Antibody edits against a MoaD/ThiS family protein

The site on this MoaD/ThiS family protein, from a Paracoccaceae bacterium, poses a problem of mixed chemistry. A binder has to cover hydrophobic helix side chains while accommodating a run of acidic loop residues and a nearby arginine, and any polar group it buries needs a partner to replace water. All structures and binding effects here are computer predictions, not measurements.

Target sequence: MANVYLWSGVRALVDEENPLKIDGGNLEELLDNLIISYPNLKAIIQEGVSFSVDNKLVMSSTVERIKENSEVYIFQKISGG

Starting antibody Fv: VH: QVQLQQSDAELVKPGASVKISCKASGYTSTHHRMHWAKQKPEQGLEWIGYINPKSGKTKYNEKFKGKATLTADKSSSTAYMQLNSLTSEDSAVYFCKRGGQNHWGQGTTLTVSS VL: DIQMTQSPASLSVSVGETVTITCRASENIENTLAWYQQKQGKSPQLLVYAADILADGVPSRFSGSGSGTQYSLKINSLQSEDFGSYYCQHSDDDTWTFGGGTRLEIK

Numbering is sequential along each chain. Binder residues are marked HC (heavy chain) or LC (light chain), and unmarked residues belong to the target.

The starting design is the first lead. Its HC Arg33 forms a salt bridge with Asp15, which HC His35 also hydrogen-bonds, and LC Asp93 pairs with Arg11. HC His32 and HC Gln101 hydrogen-bond the Ser37 backbone, HC Asn102 hydrogen-bonds Asn40, and LC Tyr49 lies against Leu13 and Asn40.

Once HC N102Y and LC D56E are made, the binder is predicted to grip the target more loosely than the current lead does. The variant cannot be placed reliably, so its contacts are unknown. A bulky ring may be unable to replace the hydrogen bond from HC Asn102, in CDR-H3, to Asn40. LC Asp56 only grazes Lys42 in the lead, though its edit may contribute.

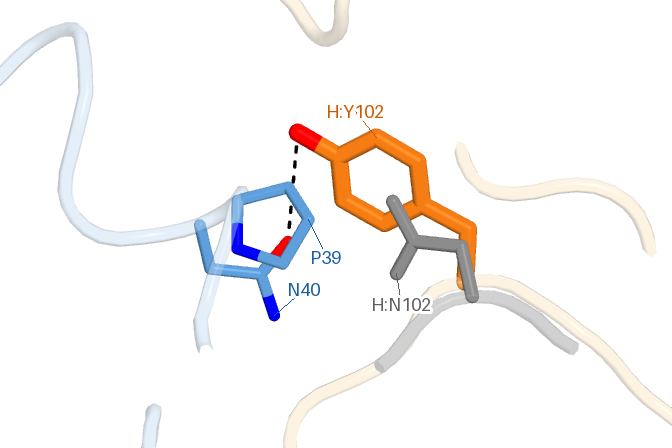
HC N102Y beside Pro39 and Asn40, with the old side chain gray, the new one orange and target residues blue. Throughout, dashed lines are the polar contacts of just the one model drawn; the description keeps to bonds found in a majority of the models.

With HC T30S, HC H35P and LC S91N, the modelled complex seems more loosely bound. Proline cannot donate the hydrogen bond that HC His35 gives Asp15. LC Asn91 picks up a bond to Asp15 and packs against Arg11, while HC position 30 stays out of contact. The binder shifts, gaining contacts with Glu16 but losing the CDR-H3 bonds to Ser37 and Asn40, apparently a poor exchange.

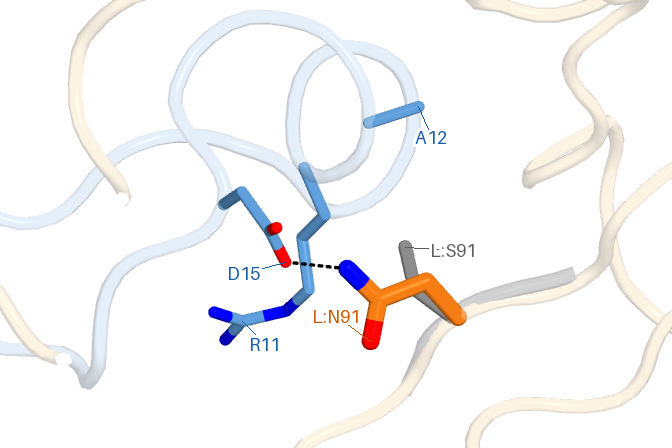
LC S91N with Arg11, Ala12 and Asp15, the old binder laid onto the new pose.

For HC G99Q with HC N102Y, the prediction is a large regression from the current lead. No dependable binding geometry emerges. HC Gly99 brushes Val14 and Asp15 in the lead, and there may be no room for a side chain. The drop exceeds that of the earlier N102Y variant, which casts suspicion on the glutamine.

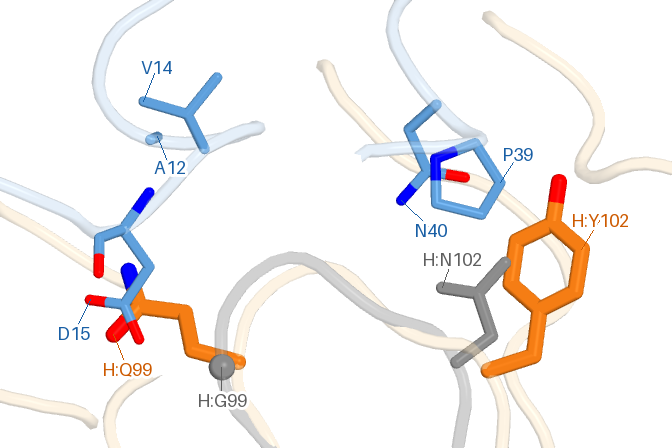
HC G99Q and HC N102Y laid onto the earlier pose, with Ala12, Val14, Asp15, Pro39 and Asn40.

The variant with HC G99H and LC Y49L has predicted binding far weaker than that of the current lead. Its placement is also unresolved. Leucine gives up the ring and hydroxyl of LC Tyr49, a framework residue that covers Leu13 and hydrogen-bonds the Asn40 backbone. Crowding at HC position 99 would fit both this result and the previous one.

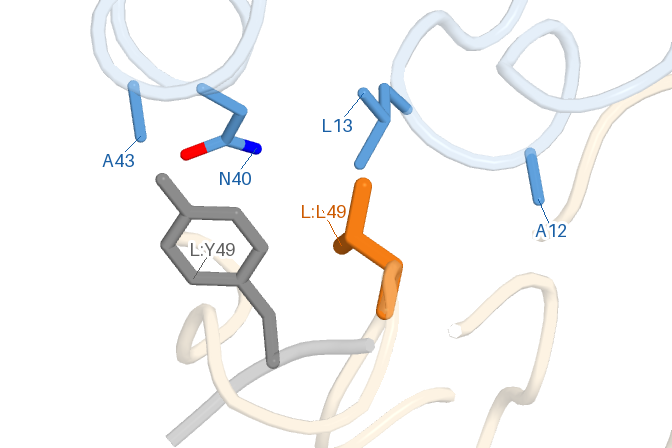
LC Y49L with Ala12, Leu13, Asn40 and Ala43.

Once HC H32Q, LC I53Y and LC T95S are in place, the binder is expected to hold the target more tightly, and this variant becomes the current lead. In CDR-L2, LC Ile53 hardly reaches Ala43 and Ile44, whereas tyrosine covers both and hydrogen-bonds Glu47. A ring with a polar tip plausibly suits this hydrophobic helix patch with an acid at its edge. HC Gln32 keeps the packing against Tyr38 but bonds to the backbone of Val14 instead of Ser37. As the binder shifts, HC His31 meets Glu16, LC Thr32 meets Gly9, and HC Arg33 gains a backbone bond with Asp15. LC position 95 makes no lasting contact, and no edit can be credited alone.

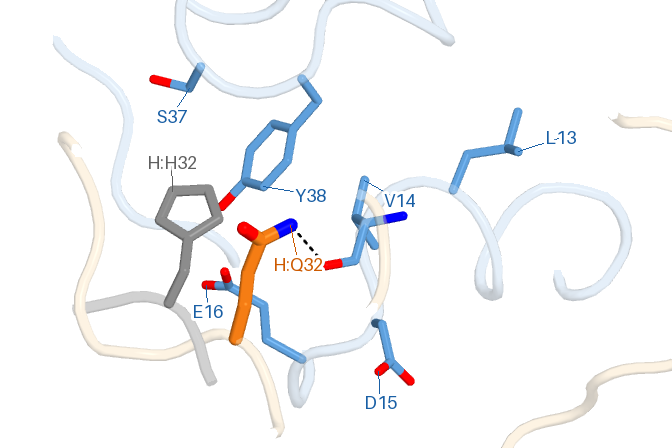
HC H32Q with Leu13, Val14, Asp15, Glu16, Ser37 and Tyr38.

With LC L33V and LC Y49M, the complex seems more tightly bound in the model, and both edits are carried forward. LC position 33 stays clear of the target. LC Met49 packs against Leu13 and Asn40 as the tyrosine does, and the HC Gly100 backbone gains hydrogen bonds to the Ala12 backbone and Asn40. The slimmer, flexible methionine may let CDR-H3 settle closer.

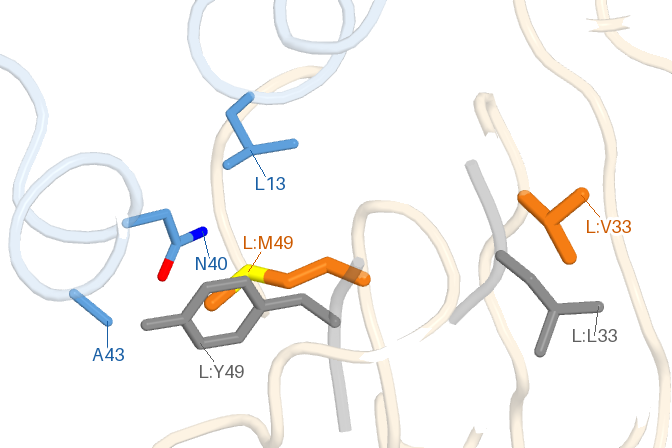
LC Y49M and LC L33V with Leu13, Asn40 and Ala43.

For LC Y53I, LC S91W and LC D93Y, the computed result is a steep decline from the current lead. LC Ile53 keeps only the Ala43 contact, and LC Tyr93 trades the Arg11 salt bridge for a faint touch on Glu17. LC Trp91 adds packing on Ala12 and Leu13, but HC Gly100 loses its bond to Ala12 and HC Asn102 its bond to Asn40. The new hydrophobic contact seems unable to repay these losses.

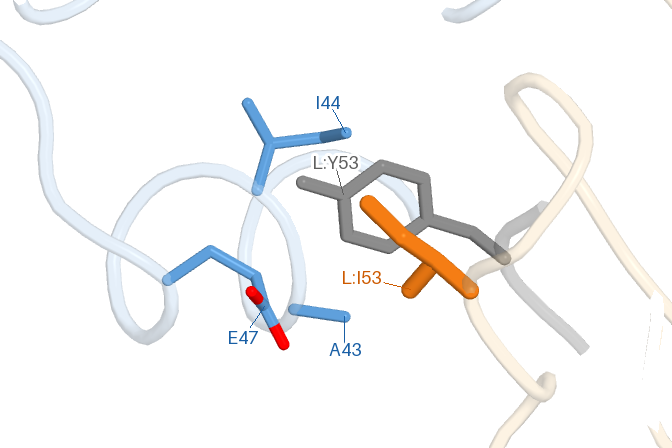
LC Y53I with Ala43, Ile44 and Glu47.

The variant combining HC R33Y, LC S91Y and LC D93W is predicted to bind much more weakly than the current lead. The model settles on no trustworthy arrangement. Neutral rings replace HC Arg33, which pairs with Asp15 and Glu17 in this lead, and LC Asp93, which pairs with Arg11. Lost charge pairing is a likely cause, and bulk at LC position 91 may add to it.

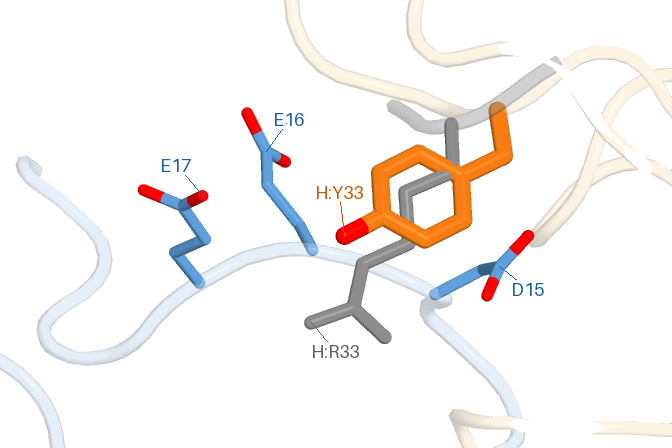
HC R33Y with Asp15, Glu16 and Glu17.

Once HC H31Y, HC G100F and LC E30D are made, the predicted grip is far looser than the current lead's. The variant's position on the target is uncertain. HC Gly100 binds through its backbone, a close approach that phenylalanine could obstruct. The other edits enlarge the residue resting on Glu16 and shorten the acid that hydrogen-bonds Ser8, so they too are suspects.

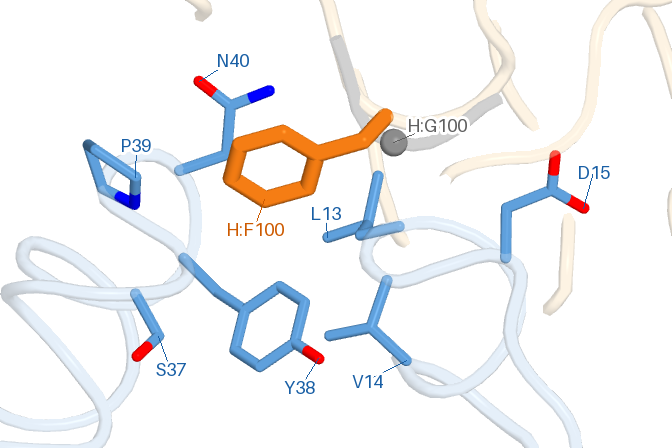
HC G100F with Leu13, Val14, Asp15, Ser37, Tyr38, Pro39 and Asn40.

With HC Y27R, HC N52D and LC T32S, the modelled complex seems more tightly bound, making this variant the current lead. The contacts do not explain the gain. HC Arg27 grazes Ile36, where the tyrosine makes no lasting contact, and HC Asp52 brings a negative charge near Glu17. LC Ser32 replaces threonine's packing on Gly9 with light touches on Ser8, Gly9 and Ala12.

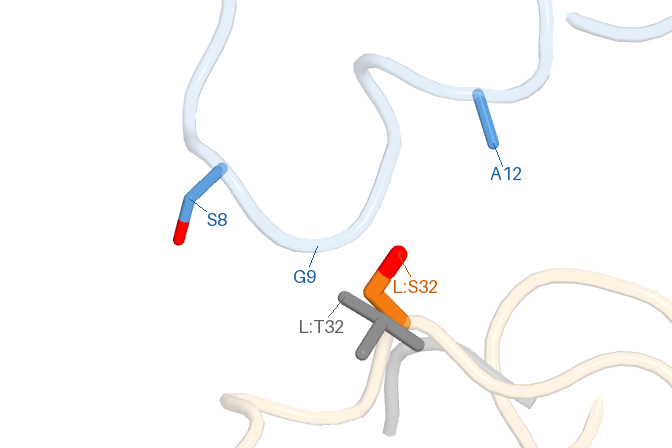
LC T32S with Ser8, Gly9 and Ala12.

For HC K54E, LC V33L and LC D94N, the prediction is little change, and the current lead stays. None of these positions holds a contact with the target before or after, although HC Asp52 no longer sits close to Glu17. That LC Leu33 can return without evident cost hints that LC Y49M mattered more in their earlier pairing.

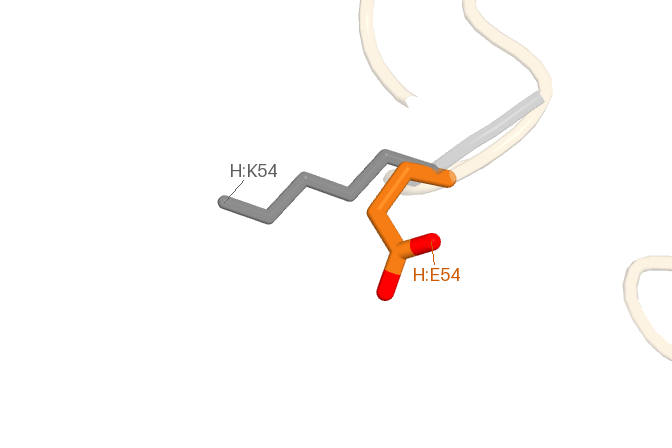
HC K54E, with no target residue near enough to be drawn.

The variant with HC D52N, LC D52S and LC D94N has computed binding on par with the current lead's and is not kept. Both LC positions lack steady contacts. HC Asn52 removes the like charge near Glu17 without evident benefit, suggesting that any repulsion there is mild.

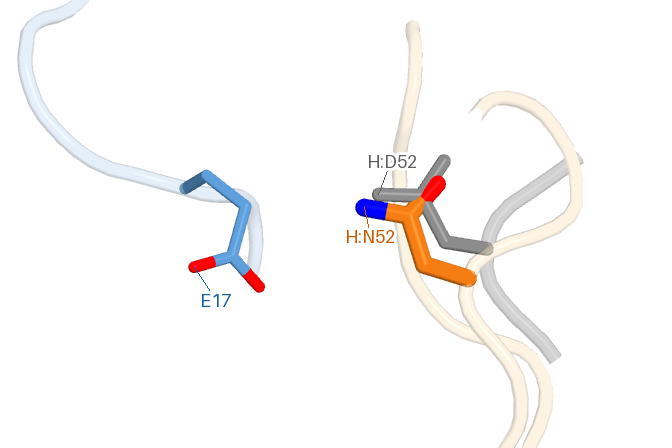
HC D52N beside Glu17.

Once HC Q32H, LC S32T and LC D93Y are introduced, the binder is expected to grip far more loosely than the current lead. HC His32 bonds to the Ser37 backbone in place of Val14, and LC Thr32 packs on Gly9 again. The binder shifts, and HC His31 leaves Glu16. LC Tyr93 packs against Arg11 and Glu17 but cannot form a salt bridge, a loss shared with the other variants that put a ring here.

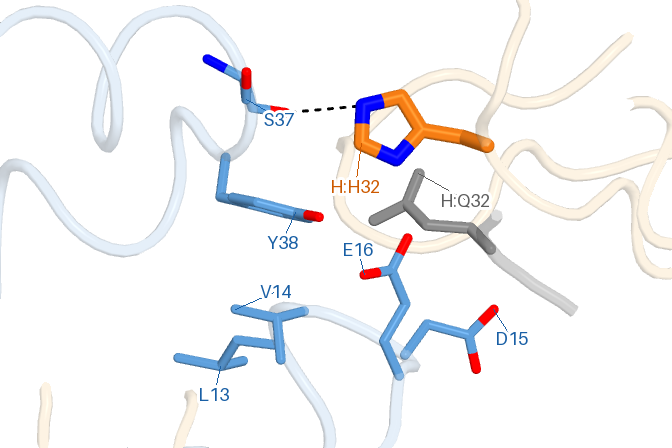
HC Q32H with Leu13, Val14, Asp15, Glu16, Ser37 and Tyr38.

With HC R33D, HC D52H and HC N102S, the complex seems much more loosely bound in the prediction. No credible docking is found. Aspartate in place of HC Arg33 would face Asp15 with a like charge, and serine may be too short to reach Asn40. The effect of histidine near Glu17 cannot be separated from these.

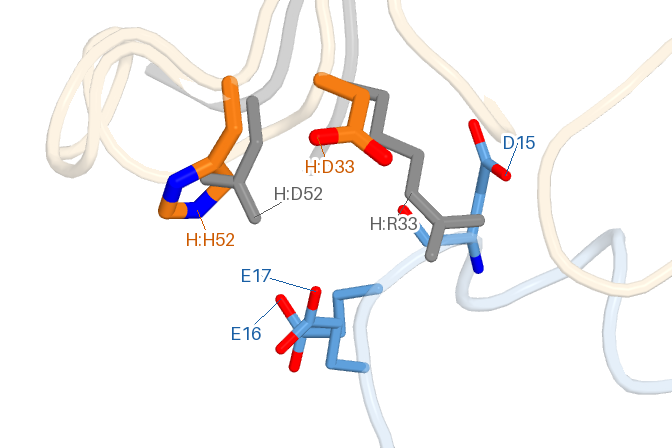
HC R33D and HC D52H laid onto the earlier pose, with Asp15, Glu16 and Glu17.

For HC D52N, HC K54E and LC D52S, predicted binding is essentially unchanged, and the current lead stands. HC Asn52 just brushes Glu17 and the other positions remain out of contact, which suggests a tolerant periphery.

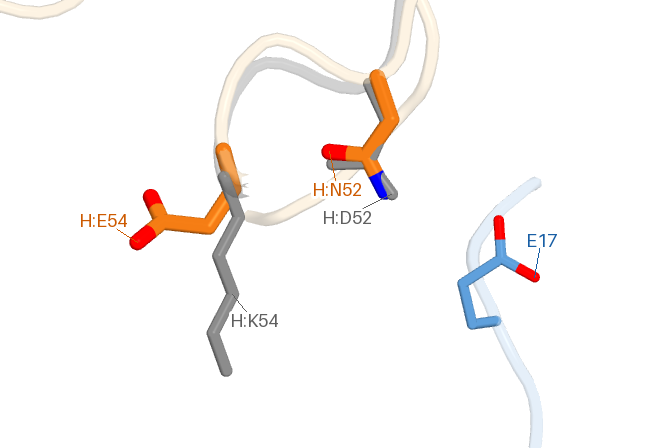
HC D52N and HC K54E with Glu17.

The best design overall carries HC Y27R, H32Q and N52D with LC T32S, L33V, Y49M, I53Y and T95S. It is predicted to bind far better than the start, with a confidently modelled interface.

Final design: VH: QVQLQQSDAELVKPGASVKISCKASGRTSTHQRMHWAKQKPEQGLEWIGYIDPKSGKTKYNEKFKGKATLTADKSSSTAYMQLNSLTSEDSAVYFCKRGGQNHWGQGTTLTVSS VL: DIQMTQSPASLSVSVGETVTITCRASENIENSVAWYQQKQGKSPQLLVMAADYLADGVPSRFSGSGSGTQYSLKINSLQSEDFGSYYCQHSDDDSWTFGGGTRLEIK

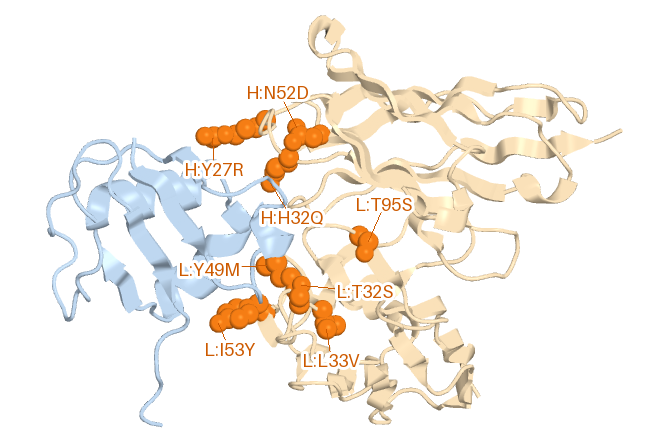
The whole final complex, with the target pale blue, the binder pale orange and side chains that differ from the start as orange spheres.

The predictions favor complementary charges, with HC Arg33 at Asp15, HC Lys57 at Glu17 and LC Asp93 at Arg11. They favor hydrogen-bonding side chains at HC His35 for Asp15, HC Gln32 for the Val14 backbone and HC Asn102 for Asn40. On the helices, they favor a flexible hydrophobic residue such as LC Met49 over Leu13, and a polar-tipped ring such as LC Tyr53 across Ala43, Ile44 and Glu47. Glycines at HC positions 99 and 100 appear to allow a close backbone approach. Because the edits come in groups, these preferences are inferences. The changes to avoid appear to be added bulk in CDR-H3 or at LC position 91, and rings or reversed charges in place of the salt bridges to Asp15 and Arg11.